# An antibody Fv against a YbaB/EbfC family protein

The starting design was an antibody Fv that sat across a helix and the adjoining strands of its target, a YbaB/EbfC family nucleoid-associated protein from candidate-phyla bacteria. All structures and outcomes came from computation, not from experiment.

Target: MFDKAKKMWQAQSTAKRVQKELRELEFEGVELGGKVRVVVNGEQKVQTIDIAEELLTPSEKESLERFLKQAITSAITKSQQAAAQKMKSVAGELGLNI

Starting design: VH: EVQLVESGAEVKKPGSSVKVSCKASGDTSSSFAISWVRQAPGQGLEWMGGIITFLDTANYAQKFQGRVTITADESTSTAYMELSSLRSEDTAVYYCARARLLQSGGEWQYNRLYVWGQGTTVTVSS VL: QSALTQPASVSGSLGQSVTISCTGSSSDIGDGNYVSWYQQHPGKAPNLMIYDTTRQSGVSNRFSGSKSGNTASLTISGLQAEDEADYYCSSPVGSSRLVFGGGTKLTVL

The predicted pose of the binder on its target:
Amino acid sequence: MFDKAKKMWQAQSTAKRVQKELRELEFEGVELGGKVRVVVNGEQKVQTIDIAEELLTPSEKESLERFLKQAITSAITKSQQAAAQKMKSVAGELGLNI
Amino acid sequence: EVQLVESGAEVKKPGSSVKVSCKASGDTSSSFAISWVRQAPGQGLEWMGGIITFLDTANYAQKFQGRVTITADESTSTAYMELSSLRSEDTAVYYCARARLLQSGGEWQYNRLYVWGQGTTVTVSS
Amino acid sequence: QSALTQPASVSGSLGQSVTISCTGSSSDIGDGNYVSWYQQHPGKAPNLMIYDTTRQSGVSNRFSGSKSGNTASLTISGLQAEDEADYYCSSPVGSSRLVFGGGTKLTVL
């Protein structure tokens, strides 16, 4: 009973630490050789969107929408992988098997 | 808000070493990067090196390779820079600065130095 | 010589605009992405103004960043007396390293 409560408190403290650490990390998604570039942090909050001016025309609308979605998805995927790796490492520290 | 406080000014003889500390306070994390940047009187900013705590590695500018050692103590949120074999041209203000880290091209990069210490004046004279 | 080239000085009158360039000396600096701009007043630590093209919190909208090819630019519009300072660019380089430009002294006339 007390041992379970102690492990739960430790898990909450550790989760807060990991969240702060993830804020310090940034991940990019790049498409079209750099003409579409997105950066998110480890909490998956968007930090940067960079679009080449040549894509800012009506004729490029569909292309821009497609590659922007791909760039965002790529950046988020990298952020998710980093968060999962940190949570796996943390679970090992706490003796949790998740 | 993160604040960086550096150790006090130092006067050193040529051939000796100096170790400057940089303590973080406020909302800090154990995954961080600290860069060390110096500025000689009347000169520009010069990146010396940095440490990325979660890689447990330090990176150095080629100019300082072999003379500088950068370490961190995560339990005290403190980074250290030690410069050996001091010469008069090492007279400078030594800044620590906290960097955001960007993963790009499969490597972690110092992205920007968003918080700076107040600077530590090191004077090397006979 | 720095891998990032800045003009040694620029000047402008109150209310005018100035642009400070930061150009890579080789292709190793890449395409100007993630260039940061710092302002330094005499006797003080540098202060981050712009990263990439994004203004930092609390920085006046008179400051803007742009990039093209191997060149990043800092533009300061509506010059004020307090803008007189040294300005530095920085860029990440390979192998987890960072480099600064040589600095630009801005004089407000």

Residues are numbered sequentially along each chain, and the binder's are marked VH or VL. CDR-H3 ran along a target strand, with VH Leu101 and VH Gln103 pairing backbone to backbone with the stretch from target Glu24 to Glu26. VH Trp108 covered target Leu25 and Phe27, while arginines of the loop formed salt bridges to the strand's glutamates. On one flank, CDR-H1 met the helix at target Lys20 and Glu21. On the other, VL gathered around target Arg37.

## Round 1

VH p.Ser30Asn + VH p.Trp108Phe came out behind the starting design in the prediction. VH Ser30 had hydrogen-bonded to target Glu21 through both backbone and side chain, whereas asparagine found no lasting contact. The smaller VH Phe108 still covered target Leu25 and Phe27, although VL Tyr34 left target Val39. The lost helix bonds were a plausible cost, but neither substitution was tested alone.

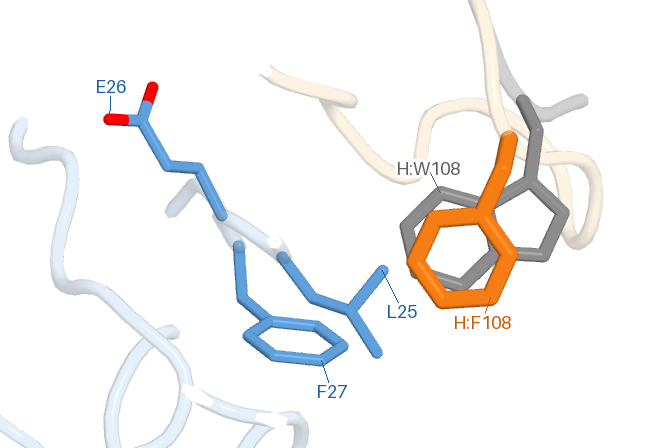
VH p.Trp108Phe, with the old side chain in gray, the new one in orange, and target Leu25, Glu26 and Phe27 in blue. Throughout, dashed lines are the polar contacts of just the one model drawn; only those that persist from model to model count as bonds in the text.

## Round 2

With VH p.Ser29Tyr + VH p.Arg100Asp, the design fell far behind the parent sequence. VH Ser29 had rested against target Lys20 and Glu21, and VH Arg100 had formed a salt bridge with target Glu24. The variant could not be placed reliably, so its contacts were unknown. Aspartate may have repelled the acidic strand, or tyrosine may have crowded the helix.

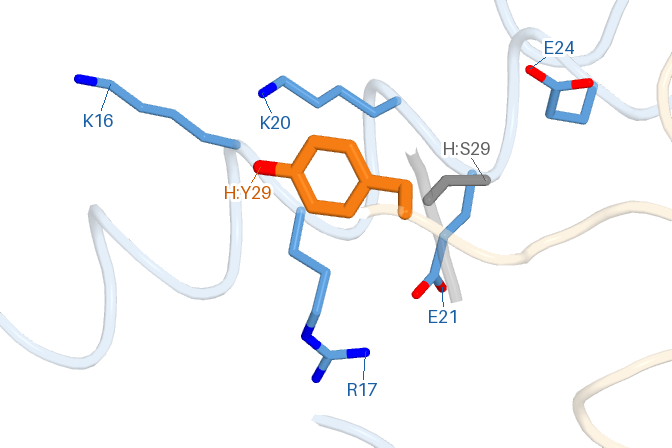
VH p.Ser29Tyr, laid onto the parent's pose, with target Lys16, Arg17, Lys20, Glu21 and Glu24.

## Round 3

The prediction put VH p.Leu101Trp + VH p.Tyr114Phe far behind. VH Trp101 kept the backbone pairing but lost leucine's packing against target Leu25. Lacking a hydroxyl, VH Phe114 gave up the hydrogen bond to target Glu24. The salt bridges of VH Asp27 and VH Arg100 also disappeared, and new contacts at target Glu28 and Lys86 apparently did not compensate.

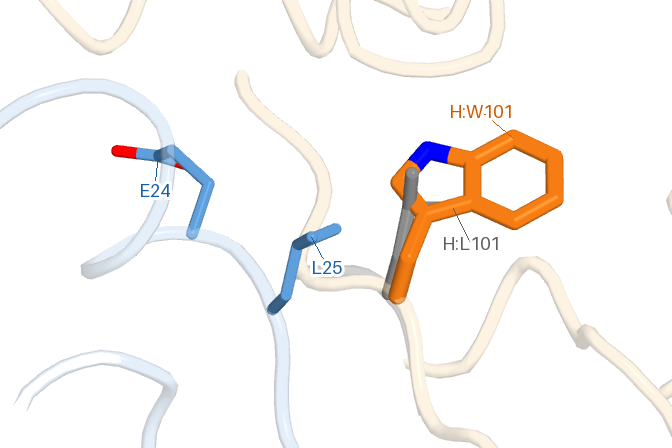
VH p.Leu101Trp beside target Glu24 and Leu25.

## Round 4

VL p.Tyr51Arg + VL p.Asp52Asn came out about level, and the parent sequence was retained. Where tyrosine had only grazed the target, VL Arg51 formed a salt bridge with target Glu26 and leaned on target Thr48. VL Asn52 replaced a like-charge approach to target Asp50 with a hydrogen bond, but gave up the salt bridge to target Arg37. VL Lys67 also lost its bridge to target Asp50, so gains and losses seemed to cancel.

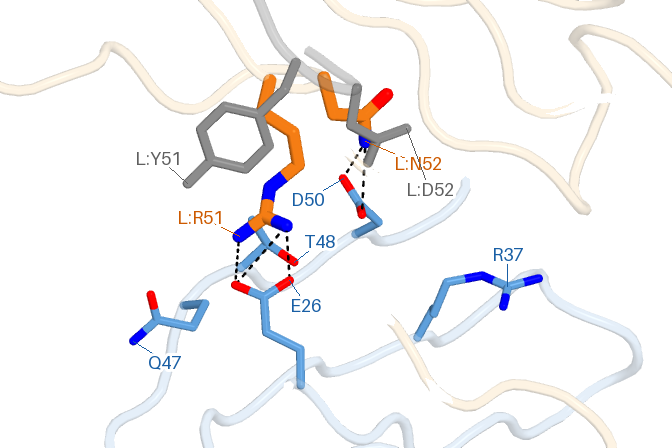
VL p.Tyr51Arg + VL p.Asp52Asn among target Glu26, Arg37, Gln47, Thr48 and Asp50.

## Round 5

VH p.Leu101His + VL p.Asp52Leu finished behind the parent sequence. The more polar histidine kept the backbone bond to target Glu26, but neither the one to target Glu24 nor the packing against target Leu25. Uncharged VL Leu52 merely brushed target Arg37, formerly a salt-bridge partner. Either loss could have mattered, as could the vanished bridges of VH Arg100 and VL Lys67.

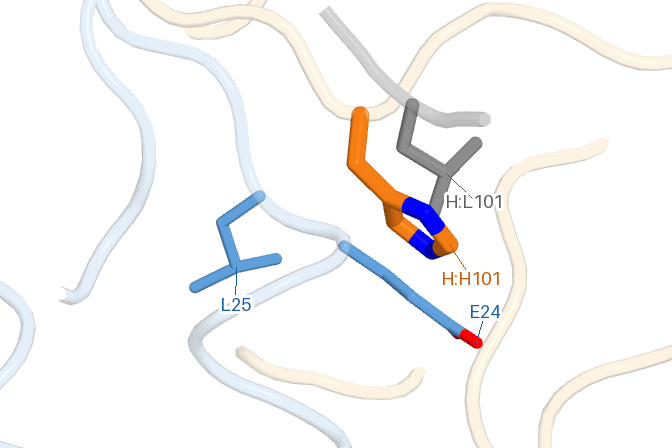
VH p.Leu101His next to target Glu24 and Leu25.

## Round 6

For VH p.Leu102Ile + VH p.Trp108Phe, the prediction was roughly even, and neither was carried forward. Branched VH Ile102 stayed on target Glu26 and exchanged target Phe27 for Glu28 and Val39, while VL Tyr34 lost its hold on that valine. VH Phe108 again covered the same residues as tryptophan, suggesting that a single ring could serve this hydrophobic patch.

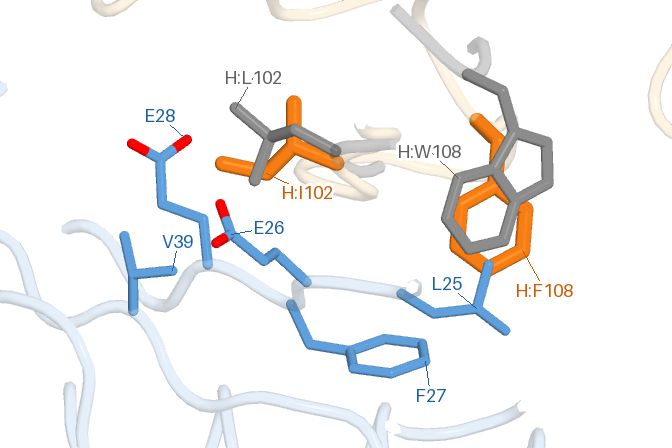
VH p.Leu102Ile + VH p.Trp108Phe with target Leu25, Glu26, Phe27, Glu28 and Val39.

## Round 7

The pair VH p.Asp27Glu + VL p.Tyr34Glu came out behind. VH Glu27 preserved the packing and salt bridge at target Lys20. VL Tyr34 had hydrogen-bonded to target Glu28 and Arg37 and lain against target Arg37 and Val39, but glutamate held none of these. Several CDR-H3 bonds to target Glu24 also went. A charge complementary to the arginine seemed a poor replacement for a ring and hydroxyl.

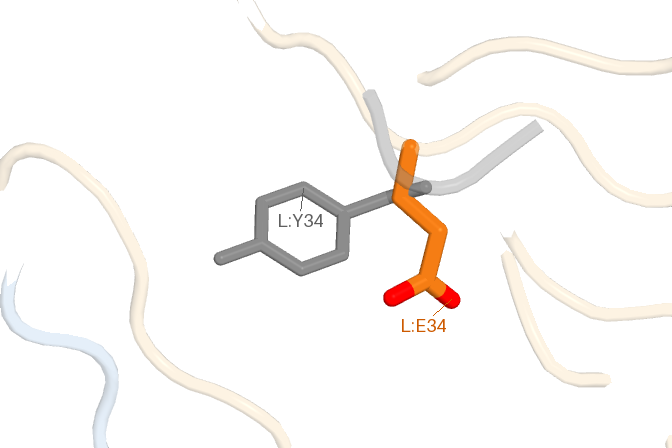
VL p.Tyr34Glu, with the old binder laid onto the new pose and no target residue near enough to draw.

## Round 8

VH p.Asp27Ile + VH p.Arg100Tyr came out ahead in the prediction and became the parent sequence. VH Ile27 still lay against target Lys20, now without a salt bridge. VH Tyr100 exchanged the bridge to target Glu24 for packing across target Glu24 and Glu26. Exposed salt bridges compete with water, so a ring covering the glutamates' carbon stems may have been worth more, though the two substitutions were not separated.

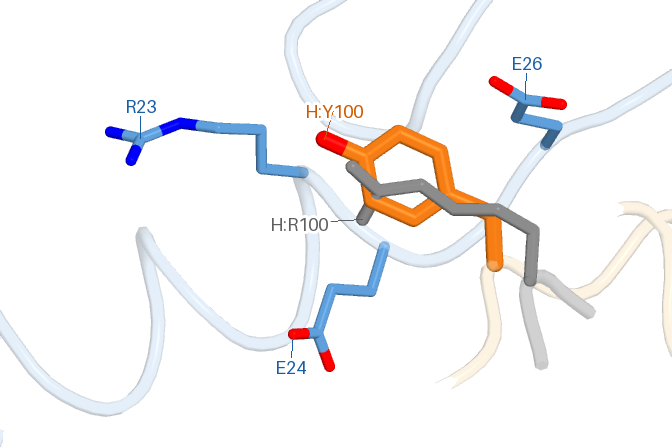
VH p.Arg100Tyr with target Arg23, Glu24 and Glu26.

## Round 9

VH p.Tyr100Arg + VH p.Trp108Leu landed far behind the new parent sequence. The original rings had covered the target strand from Glu24 to Phe27, and the variant gave no trustworthy pose to compare. Removing both aromatic surfaces together may have left CDR-H3 with too little packing.

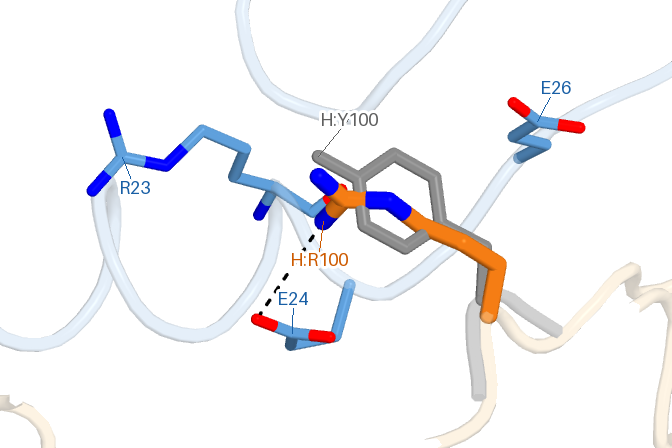
VH p.Tyr100Arg shown with target Arg23, Glu24 and Glu26.

## Round 10

Introducing VH p.Ser31Gly + VH p.Leu101Ser set the design far behind. Flexible VH Gly31 lost the backbone hydrogen bond to target Glu21. Small, polar VH Ser101 kept only the backbone bond to target Glu26, releasing target Glu24 and Leu25. The pose shifted, and contacts were lost on both flanks. Like tryptophan and histidine, serine failed to pack on target Leu25, which suggested that leucine's fit mattered here.

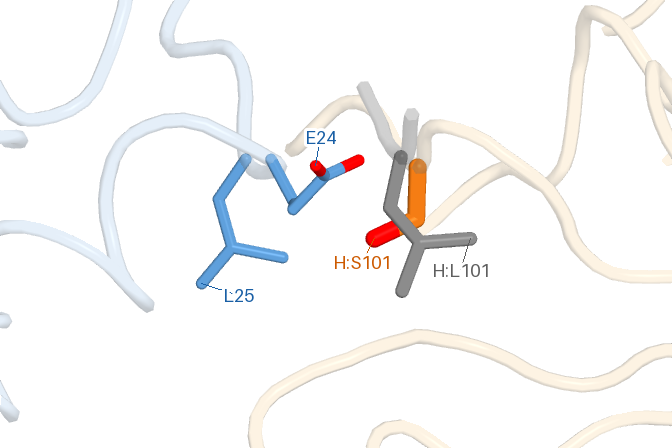
VH p.Leu101Ser near target Glu24 and Leu25.

## Round 11

VH p.Ile27Asp + VH p.Thr28Ile moved ahead, and both were carried forward. The restored VH Asp27 made no persistent contact, whereas isoleucine there had touched target Lys20. Next door, VH Ile28 lay against target Arg17 and Lys20, where threonine had only skimmed the arginine. The long carbon stems of these basic residues probably suited a hydrophobic neighbor.

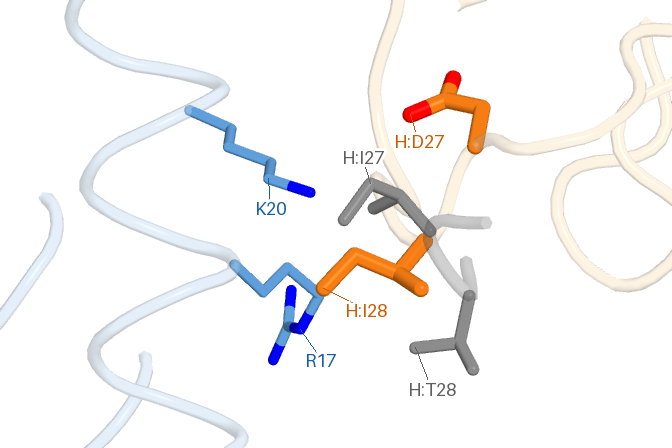
VH p.Ile27Asp + VH p.Thr28Ile beside target Arg17 and Lys20.

## Round 12

In the prediction, VH p.Ser104Asn + VH p.Tyr114Asn dropped far behind. VH Ser104 had hydrogen-bonded to and packed against target Glu28, and VH Tyr114 had done likewise at target Glu24. Neither asparagine reproduced these interactions, and VL Asn33 and VL Asp52 lost target Arg37. Being polar was apparently insufficient without the proper reach and shape.

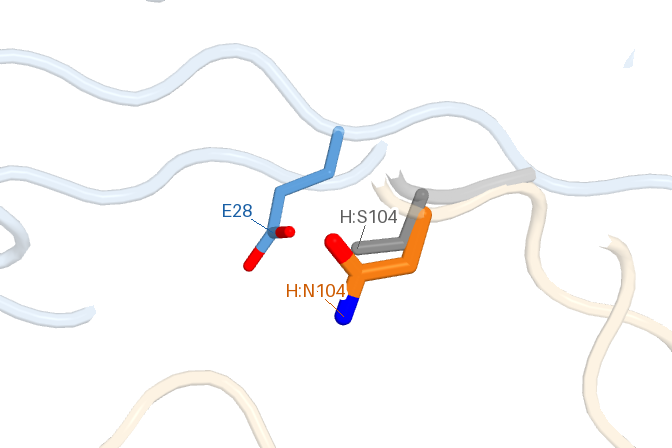
VH p.Ser104Asn with target Glu28.

## Round 13

VL p.Tyr34Arg + VL p.Asp52Thr ended behind the parent sequence. VL Arg34 gained a salt bridge to target Glu28, but lost tyrosine's packing and brought positive charge near target Arg37. VL Thr52 could not supply aspartate's bridge to that same arginine, and the hydrogen bond from VL Asn33 went too. Together they probably made VL less hospitable to target Arg37.

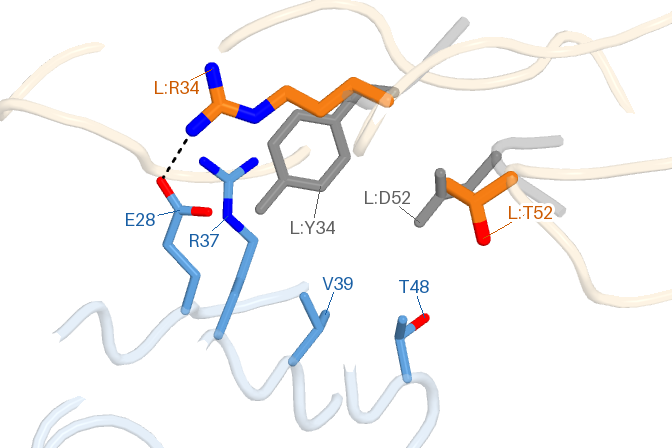
VL p.Tyr34Arg + VL p.Asp52Thr with target Glu28, Arg37, Val39 and Thr48.

## Round 14

The prediction placed VH p.Ser31Ile + VH p.Trp108Phe ahead, making this the parent sequence. VH Ile31 lost serine's hydrogen bonds to target Glu21 and had no stable contact, while VH Phe108 kept target Leu25 and Phe27 covered. Their own contacts therefore did not explain the gain. It may have been indirect, as VH Phe32 now packed against target Glu21 and Leu25, and VH Phe54 reached target Lys86.

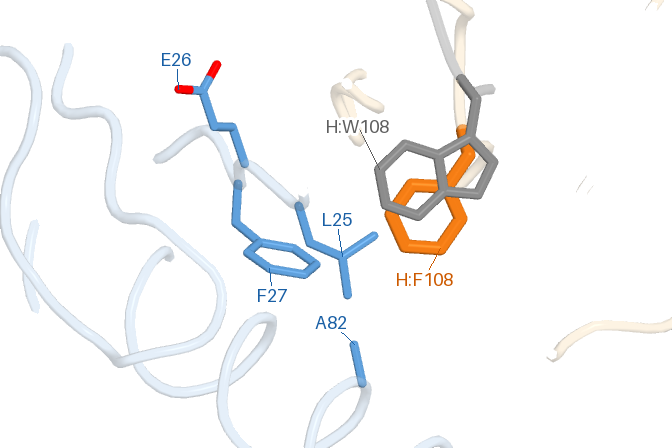
VH p.Trp108Phe with target Leu25, Glu26, Phe27 and Ala82.

## Round 15

VH p.Ser30Asn + VH p.Tyr100Arg came out far behind. VH Asn30 kept a hydrogen bond to target Glu21 but left target Arg17, and VH Ile28 lost target Lys16 and Arg17. VH Arg100 regained the salt bridge to target Glu24 but lacked tyrosine's contact with target Glu26. Reduced packing on the helix, the strand or both may have outweighed the added charge pair.

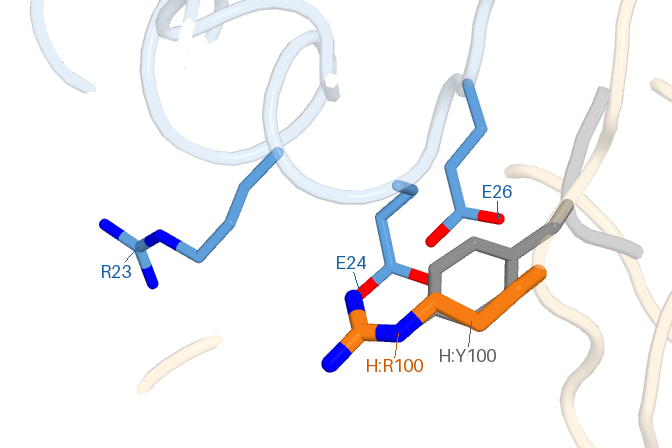
VH p.Tyr100Arg alongside target Arg23, Glu24 and Glu26.

## The best design and what the target favored

The round 14 design was the best overall, far ahead of the start and with a confidently predicted interface. It carried VH p.Thr28Ile + VH p.Ser31Ile + VH p.Arg100Tyr + VH p.Trp108Phe.

Final design: VH: EVQLVESGAEVKKPGSSVKVSCKASGDISSIFAISWVRQAPGQGLEWMGGIITFLDTANYAQKFQGRVTITADESTSTAYMELSSLRSEDTAVYYCARAYLLQSGGEFQYNRLYVWGQGTTVTVSS VL: QSALTQPASVSGSLGQSVTISCTGSSSDIGDGNYVSWYQQHPGKAPNLMIYDTTRQSGVSNRFSGSKSGNTASLTISGLQAEDEADYYCSSPVGSSRLVFGGGTKLTVL

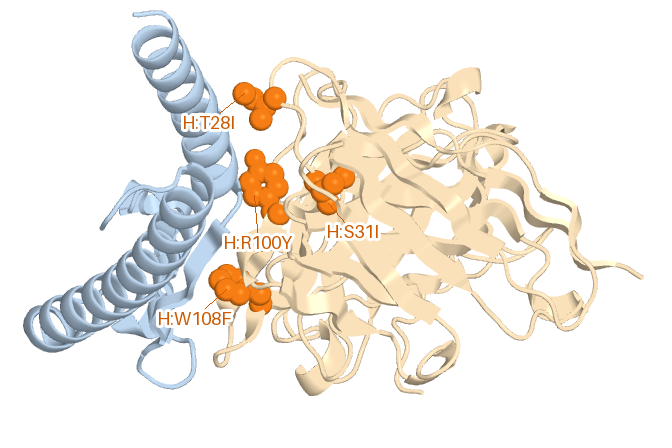
The final complex, with the target in pale blue, the binder in pale orange and side chains that differ from the start as orange spheres.

The predictions favored backbone pairing of VH Leu101 and VH Gln103 with the target strand from Glu24 to Glu28, surrounded by close packing. That meant leucine at VH 101 against target Leu25, an aromatic ring at VH 108 over target Leu25 and Phe27, and tyrosine at VH 100 across target Glu24 and Glu26. VH Arg98 and VH Arg112 balanced those glutamates' charges, and VH Tyr114 added a hydrogen bond. On the flanks, the favored design set hydrophobic VH Ile28 and VH Phe32 and small, polar VH Ser30 against the helix, with VL Tyr34 spanning target Glu28, Arg37 and Val39.

Because substitutions came in pairs, individual warnings remained inferences. The predictions disfavored designs with bulky or polar replacements for VH Leu101, a charge at VL 34, an acid at VH 100, asparagine at VH 30, or loss of VH Tyr114.